# A nanobody against an ArsR family transcriptional regulator from Bacillales

Target: MENFECRNTEVVLEKFQVVTPIFQALGDENRQQIIMLLLESKQMNVTQITDKMEISRPAVSHHLKILRQAELIVSDRHGKEIFYSIIAGEFLKQVKDLLQAIESNY

Starting nanobody, numbered sequentially along the chain: EVQLVESGGGQVETGGSLRLSCQASGSVSDIEAYAWFRQRPGKEREFVATIDLDDDKITYGSSVKGRFTISRDNAKSTVYLQMNSLKPEDTAVYYCYAMEGDDESWGQGTQVTVSS

Backbone model:
Amino acid sequence: MENFECRNTEVVLEKFQVVTPIFQALGDENRQQIIMLLLESKQMNVTQITDKMEISRPAVSHHLKILRQAELIVSDRHGKEIFYSIIAGEFLKQVKDLLQAIESNY
Amino acid sequence: EVQLVESGGGQVETGGSLRLSCQASGSVSDIEAYAWFRQRPGKEREFVATIDLDDDKITYGSSVKGRFTISRDNAKSTVYLQMNSLKPEDTAVYYCYAMEGDDESWGQGTQVTVSS
């Protein structure tokens, strides 16, 4: 198996780079808690999330922005309020692609 | 649309005090809360203090509670952070924040350096 040359490790590195923003976004206890809340509920707005957390509404709003920028959640505006829900499919595919790349080089 | 400009940062010795100011302009009547965040070297921005404009409820981060005080002057559209008993771990860029519904606005940040 001669696939351990620089070219093969570059593919693995590329897959790591694709998933890095996801892991960075999930590497915070408050953002993990938000994800858990959204897994339990189909959607929640900032007030509903804040009511179940020990941090302020501005801090929750900032965390939601980080999760949205990492494409882990989507927002849906209902009038003045914005509701958030999980998108799992794309991030799962990206993690699976990383795992397959690692297995192919092992 | 809200614009925020911080001032009052600087260098101070451990145990000292500093007062940050943040002046808001633009659509300030729609602001629902002001807050201060900070970003320590190599860290994410973290919550410091907030004041809700509907009921004046104030909340502090645990590491600054009892030492920092948030306040506002509605006539000047200005929010303040009085920082007392400063420690080296308070060294950070401090950011003013305004919340309008689910929208947020940030200032450019002001450096606070606490020397031992």

All structures here were computed, and every verdict on binding comes from a prediction rather than a measurement.

## CDR3 and the target's basic residues

With Y97G/D102E swapped in, the nanobody ended up a weaker predicted binder. Its Y97 had rested on target P58, while D102 had paired with target R57 and hydrogen-bonded to the backbone of I82. The mutant could not be placed reliably, so the cost could have come from losing the ring, lengthening the acid, or both.

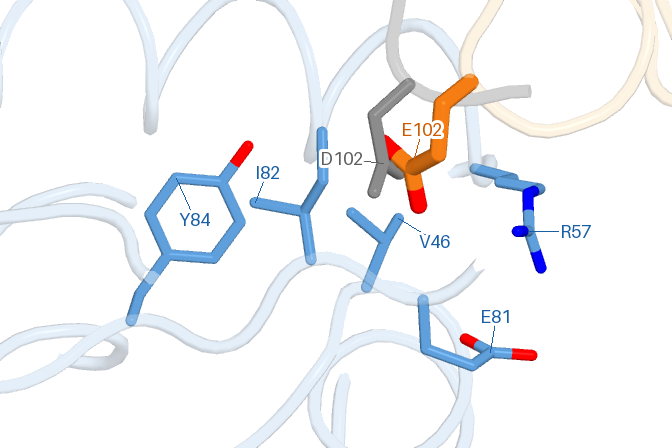
D102E near target R57, E81 and I82, with the old side chain gray, the new one orange and target residues blue. Throughout, dashed lines are the polar contacts of just the one model drawn; the description keeps to bonds found in a majority of the models.

I31V/D103S made the modelled binder far stickier and became the reference. Neither new residue held a steady contact, and of the old pair only D103 had grazed the target, at R77. Elsewhere, binder D102 traded its bonds to target R57 and I82 for bonds to R68, and binder T59 and M99 gained packing on target S56 and S61. The benefit may therefore have been indirect.

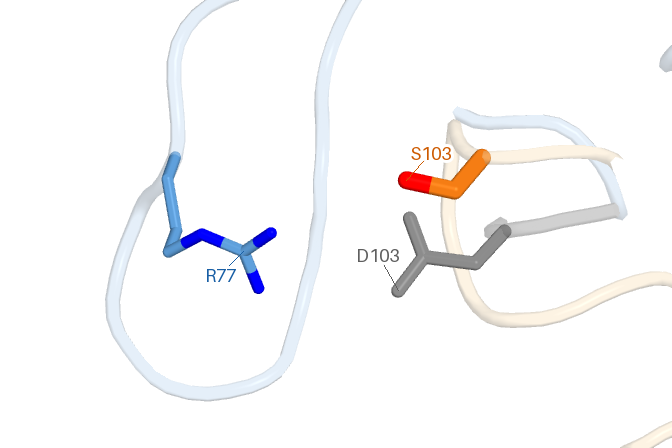
D103S beside target R77.

D102N/E104D was predicted to reduce affinity sharply, leaving no trustworthy pose. Binder D102 had formed a salt bridge with target R68, and E104 had reached target H62 and K65. Asparagine removed one charge and aspartate shortened the other's reach; either might have mattered.

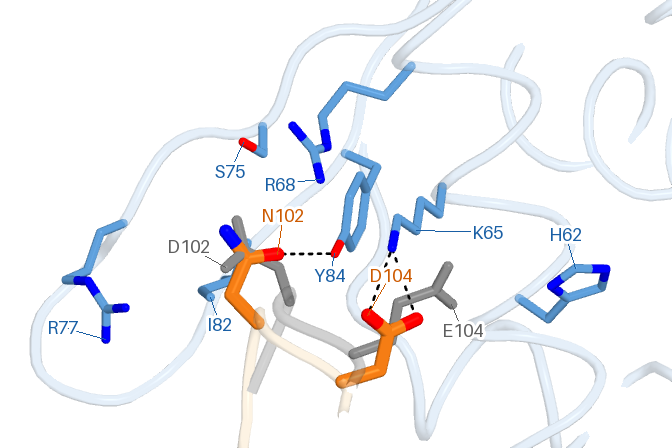
D102N/E104D with target H62, K65, R68, S75 and I82.

According to the model, E32D/A33D/S103D/E104D increased binding, and this mutant became the reference. The pose shifted, and D33 took over from E32 as CDR1's partner for target R57, while also packing on P58. Binder D103 and D104 formed salt bridges with target R77 and K65, and D102 returned to R57. Acids plausibly suited this basic surface, though no single replacement could take the credit.

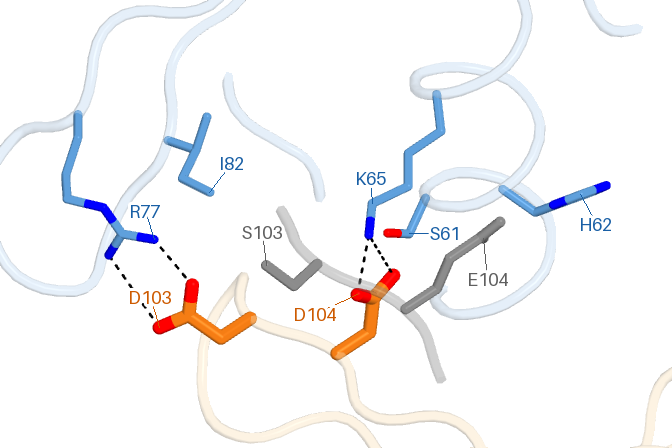
S103D/E104D near target R77 and K65.

## The site around target R57 and I82

Introducing D32L/G101R/D102E/D104Y gave a much weaker predicted binder with no dependable placement. Binder D102 had nestled against target V46, E81 and I82, pairing with R57 and bonding to the backbones of K80 and I82. Glutamate may have been too long for that niche. The mutant also put an arginine where G101 had bonded to target R57, and removed the acid paired with target K65.

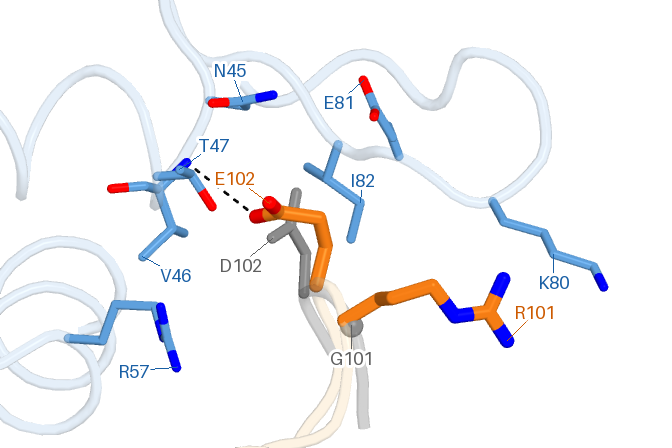
G101R/D102E among target V46, R57, K80, E81 and I82.

D102N/D103N left the binder far less sticky in the model. N102 kept only its packing on target I82, and N103 let go of target R77. Because these amides are nearly the shape of the acids they replaced, the result suggested that charge or hydrogen-bonding pattern mattered at one or both positions.

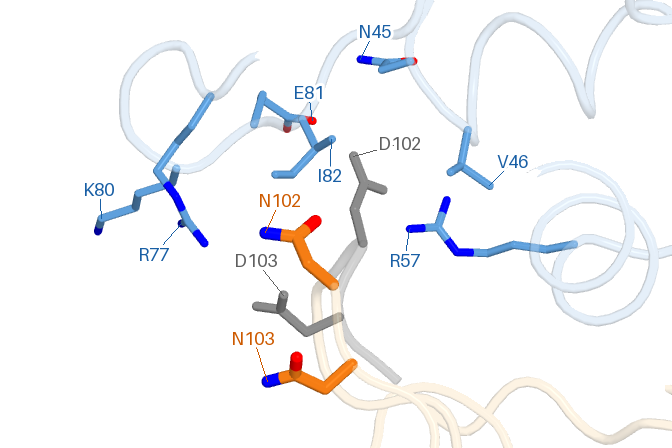
D102N/D103N with target R57, R77, K80 and I82.

T50L/D102L brought a large drop in computed affinity and no credible pose. Leucine could not supply the salt bridge or side-chain hydrogen bond of binder D102. T50 had only brushed target S56 and P58, although a larger residue there might have crowded them.

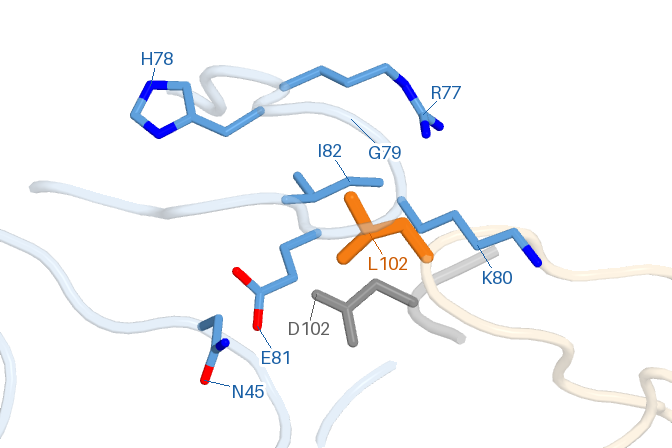
D102L laid onto the earlier design's pose, near target R77, K80, E81 and I82.

The model indicated that D33W/T59Y/Y97L/G101Y decreased binding. All three new aromatics found target partners: W33 lay on R57 and P58, Y59 on S56, and Y101 on K80 and E81. Apparently this did not make up for losing the bonds from binder D33 and G101 to target R57, or most of Y97's contact with target P58.

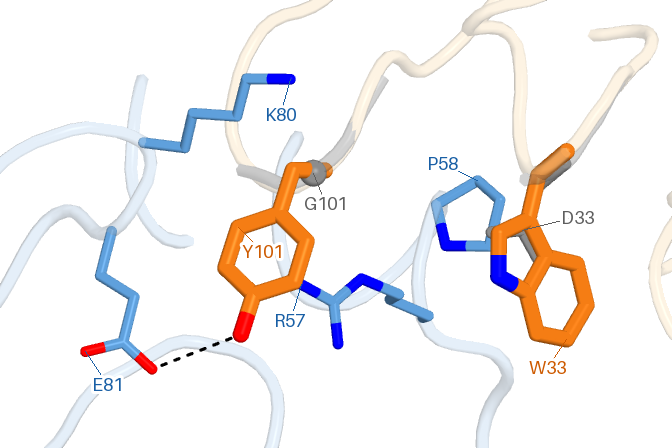
D33W/G101Y against target R57, P58, K80 and E81.

With D33Q/Y97R/M99L/D102I, predicted binding ended up far weaker. The nanobody docked differently, with L99 on target R77 and I82, and I102 on target R68. Both acids that had paired with target R57 were gone, which may explain why the earlier pose was abandoned.

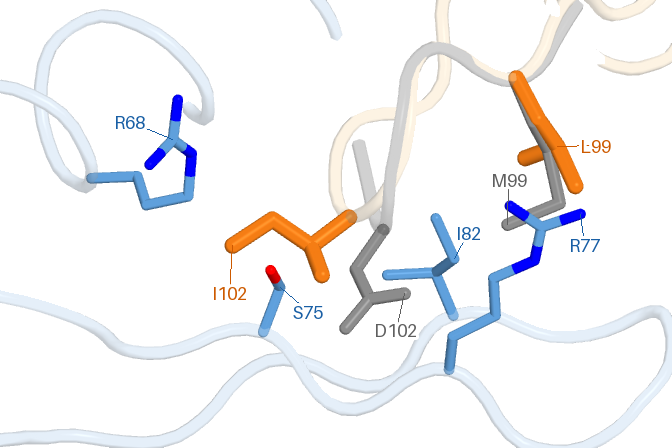
M99L/D102I near target R68, S75, R77 and I82, with the old binder laid onto the new pose.

D32T/D33N/D102G/D103E likewise rendered the modelled binder much less sticky, and its position was uncertain. Again binder D33 and D102 were removed together, leaving target R57 without its acidic partners. Keeping a negative charge at binder position 103 was not enough to compensate.

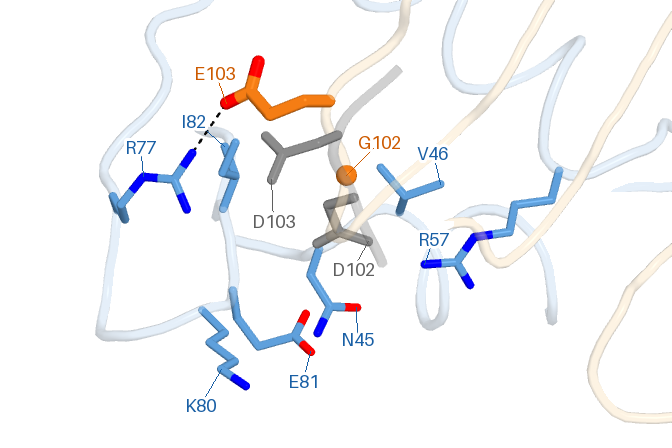
D102G/D103E with target R57, R77, K80 and I82.

## The patch formed by target R77, K80 and I82

D52N/D103I was an affinity-enhancing change in the prediction and became the reference. Binder position 52 made no steady contact before or after. I103 gave up the salt bridge with target R77 but packed against R77, K80 and I82, while binder D30 gained a salt bridge with K80. Arginine and lysine have long nonpolar stems, which together with the target's isoleucine probably made a good seat for a hydrophobic residue.

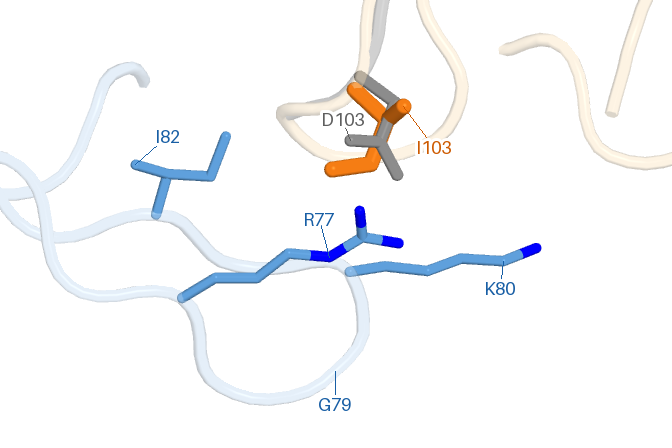
D103I against target R77, G79, K80 and I82.

According to the model, I58K/I103D decreased binding. Binder position 58 remained out of steady contact. D103 recovered its salt bridge with target R77, but the isoleucine's packing and the bridge from binder D30 to target K80 disappeared. This near reversal strengthened the case for I103, without strictly isolating it.

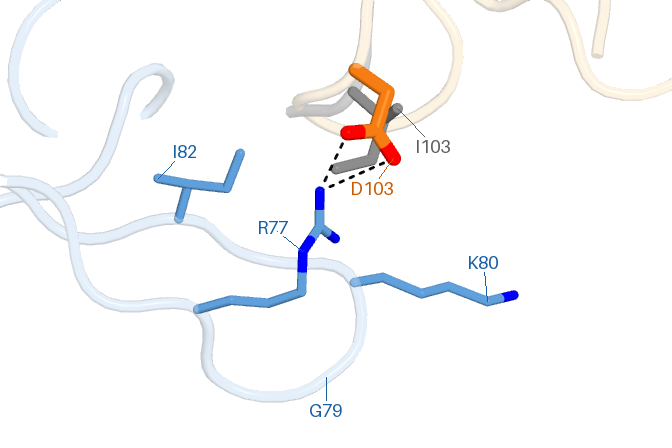
I103D beside target R77, G79, K80 and I82.

## The helix bearing target P58 and S61, and its surroundings

Swapping in Y97V/D104K produced a far weaker predicted binder. V97 lost the tyrosine's packing on target P58 and its hydrogen bond to S61. K104 bonded to target S61, which D104 had by then only skimmed, but it also brought positive charge near target K65. Repulsion may have outweighed the new bonds.

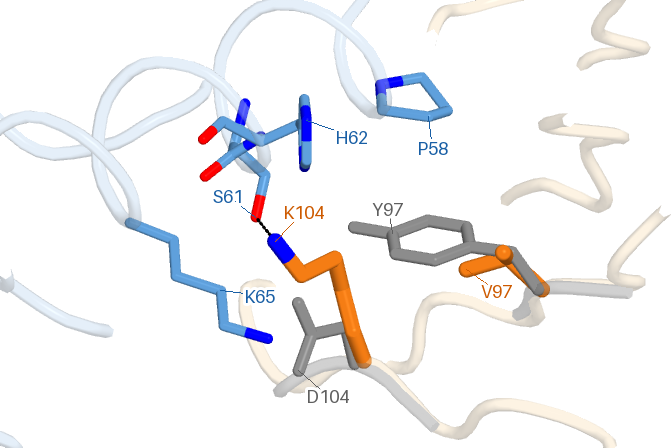
Y97V/D104K near target P58, S61, H62 and K65.

Y97D/G101T left the modelled binder about as sticky as the reference, which was retained. D97 scarcely reached target P58, while T101 kept the backbone bond to target R57 and added packing on K80 and E81. Binder D104 gained a hydrogen bond to target S61, and D102 lost its bridge to R57. Gains and losses may have cancelled, but Y97 was evidently dispensable here.

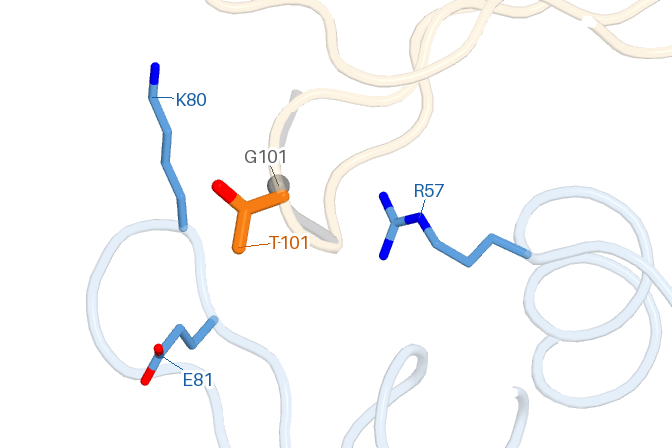
G101T with target R57, K80 and E81.

D30A/D32G/T50S/M99L was computed to reduce affinity. A30 could not form the salt bridge to target K80, and L99 kept the methionine's contacts with target R57 and S61 but not P58. Those losses seemingly outweighed a new hydrogen bond from binder S50 to target S56 and some added packing elsewhere.

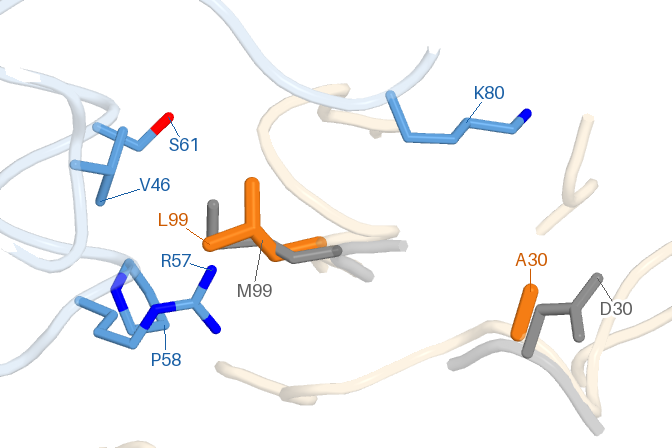
D30A/M99L with target R57, P58, S61 and K80.

In the model, Y97N/I103L left binding essentially unaffected, and the reference stood. L103 covered target R77, K80 and I82 just as isoleucine had. N97 made little contact with target P58, but binder D104 again picked up a hydrogen bond to target S61, perhaps replacing the tyrosine's.

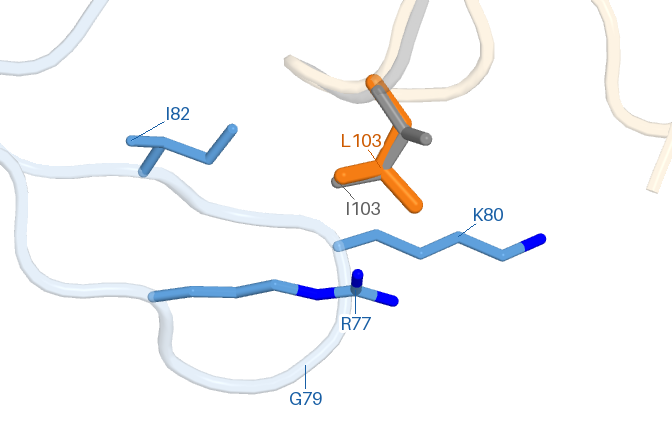
I103L against target R77, G79, K80 and I82.

## The whole interface

The best design carried I31V/E32D/A33D/D52N/D103I/E104D. It was predicted to bind far better than the starting nanobody, with moderate confidence in the interface.

Final sequence: EVQLVESGGGQVETGGSLRLSCQASGSVSDVDDYAWFRQRPGKEREFVATINLDDDKITYGSSVKGRFTISRDNAKSTVYLQMNSLKPEDTAVYYCYAMEGDIDSWGQGTQVTVSS

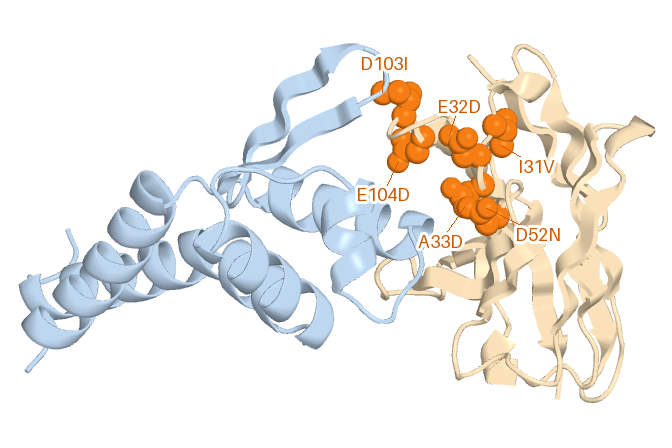
The final complex, with the target pale blue, the binder pale orange and side chains that differ from the start as orange spheres.

The predictions favored short acids facing the target's basic residues: binder D33 and D102 at R57, and D30 at K80. D102 looked especially important, probably because it also bonded to the target's backbone. Every mutant replacing it fared worse, even with glutamate or asparagine, although it was never changed alone.

At binder position 103, the models favored isoleucine or leucine lying across target R77, K80 and I82, even over a salt bridge. Binder A35, F37, T50 and M99 supplied packing around target P58, while framework E44, R45 and F47 met target R31, H62 and A59. Position 97 tolerated aspartate or asparagine, and position 101 threonine, each alongside a second replacement.

The predictions argued against stripping acids from around target R57 and, less directly, against bulky residues at binder positions 33 and 101 or positive charge near target R57 and K65.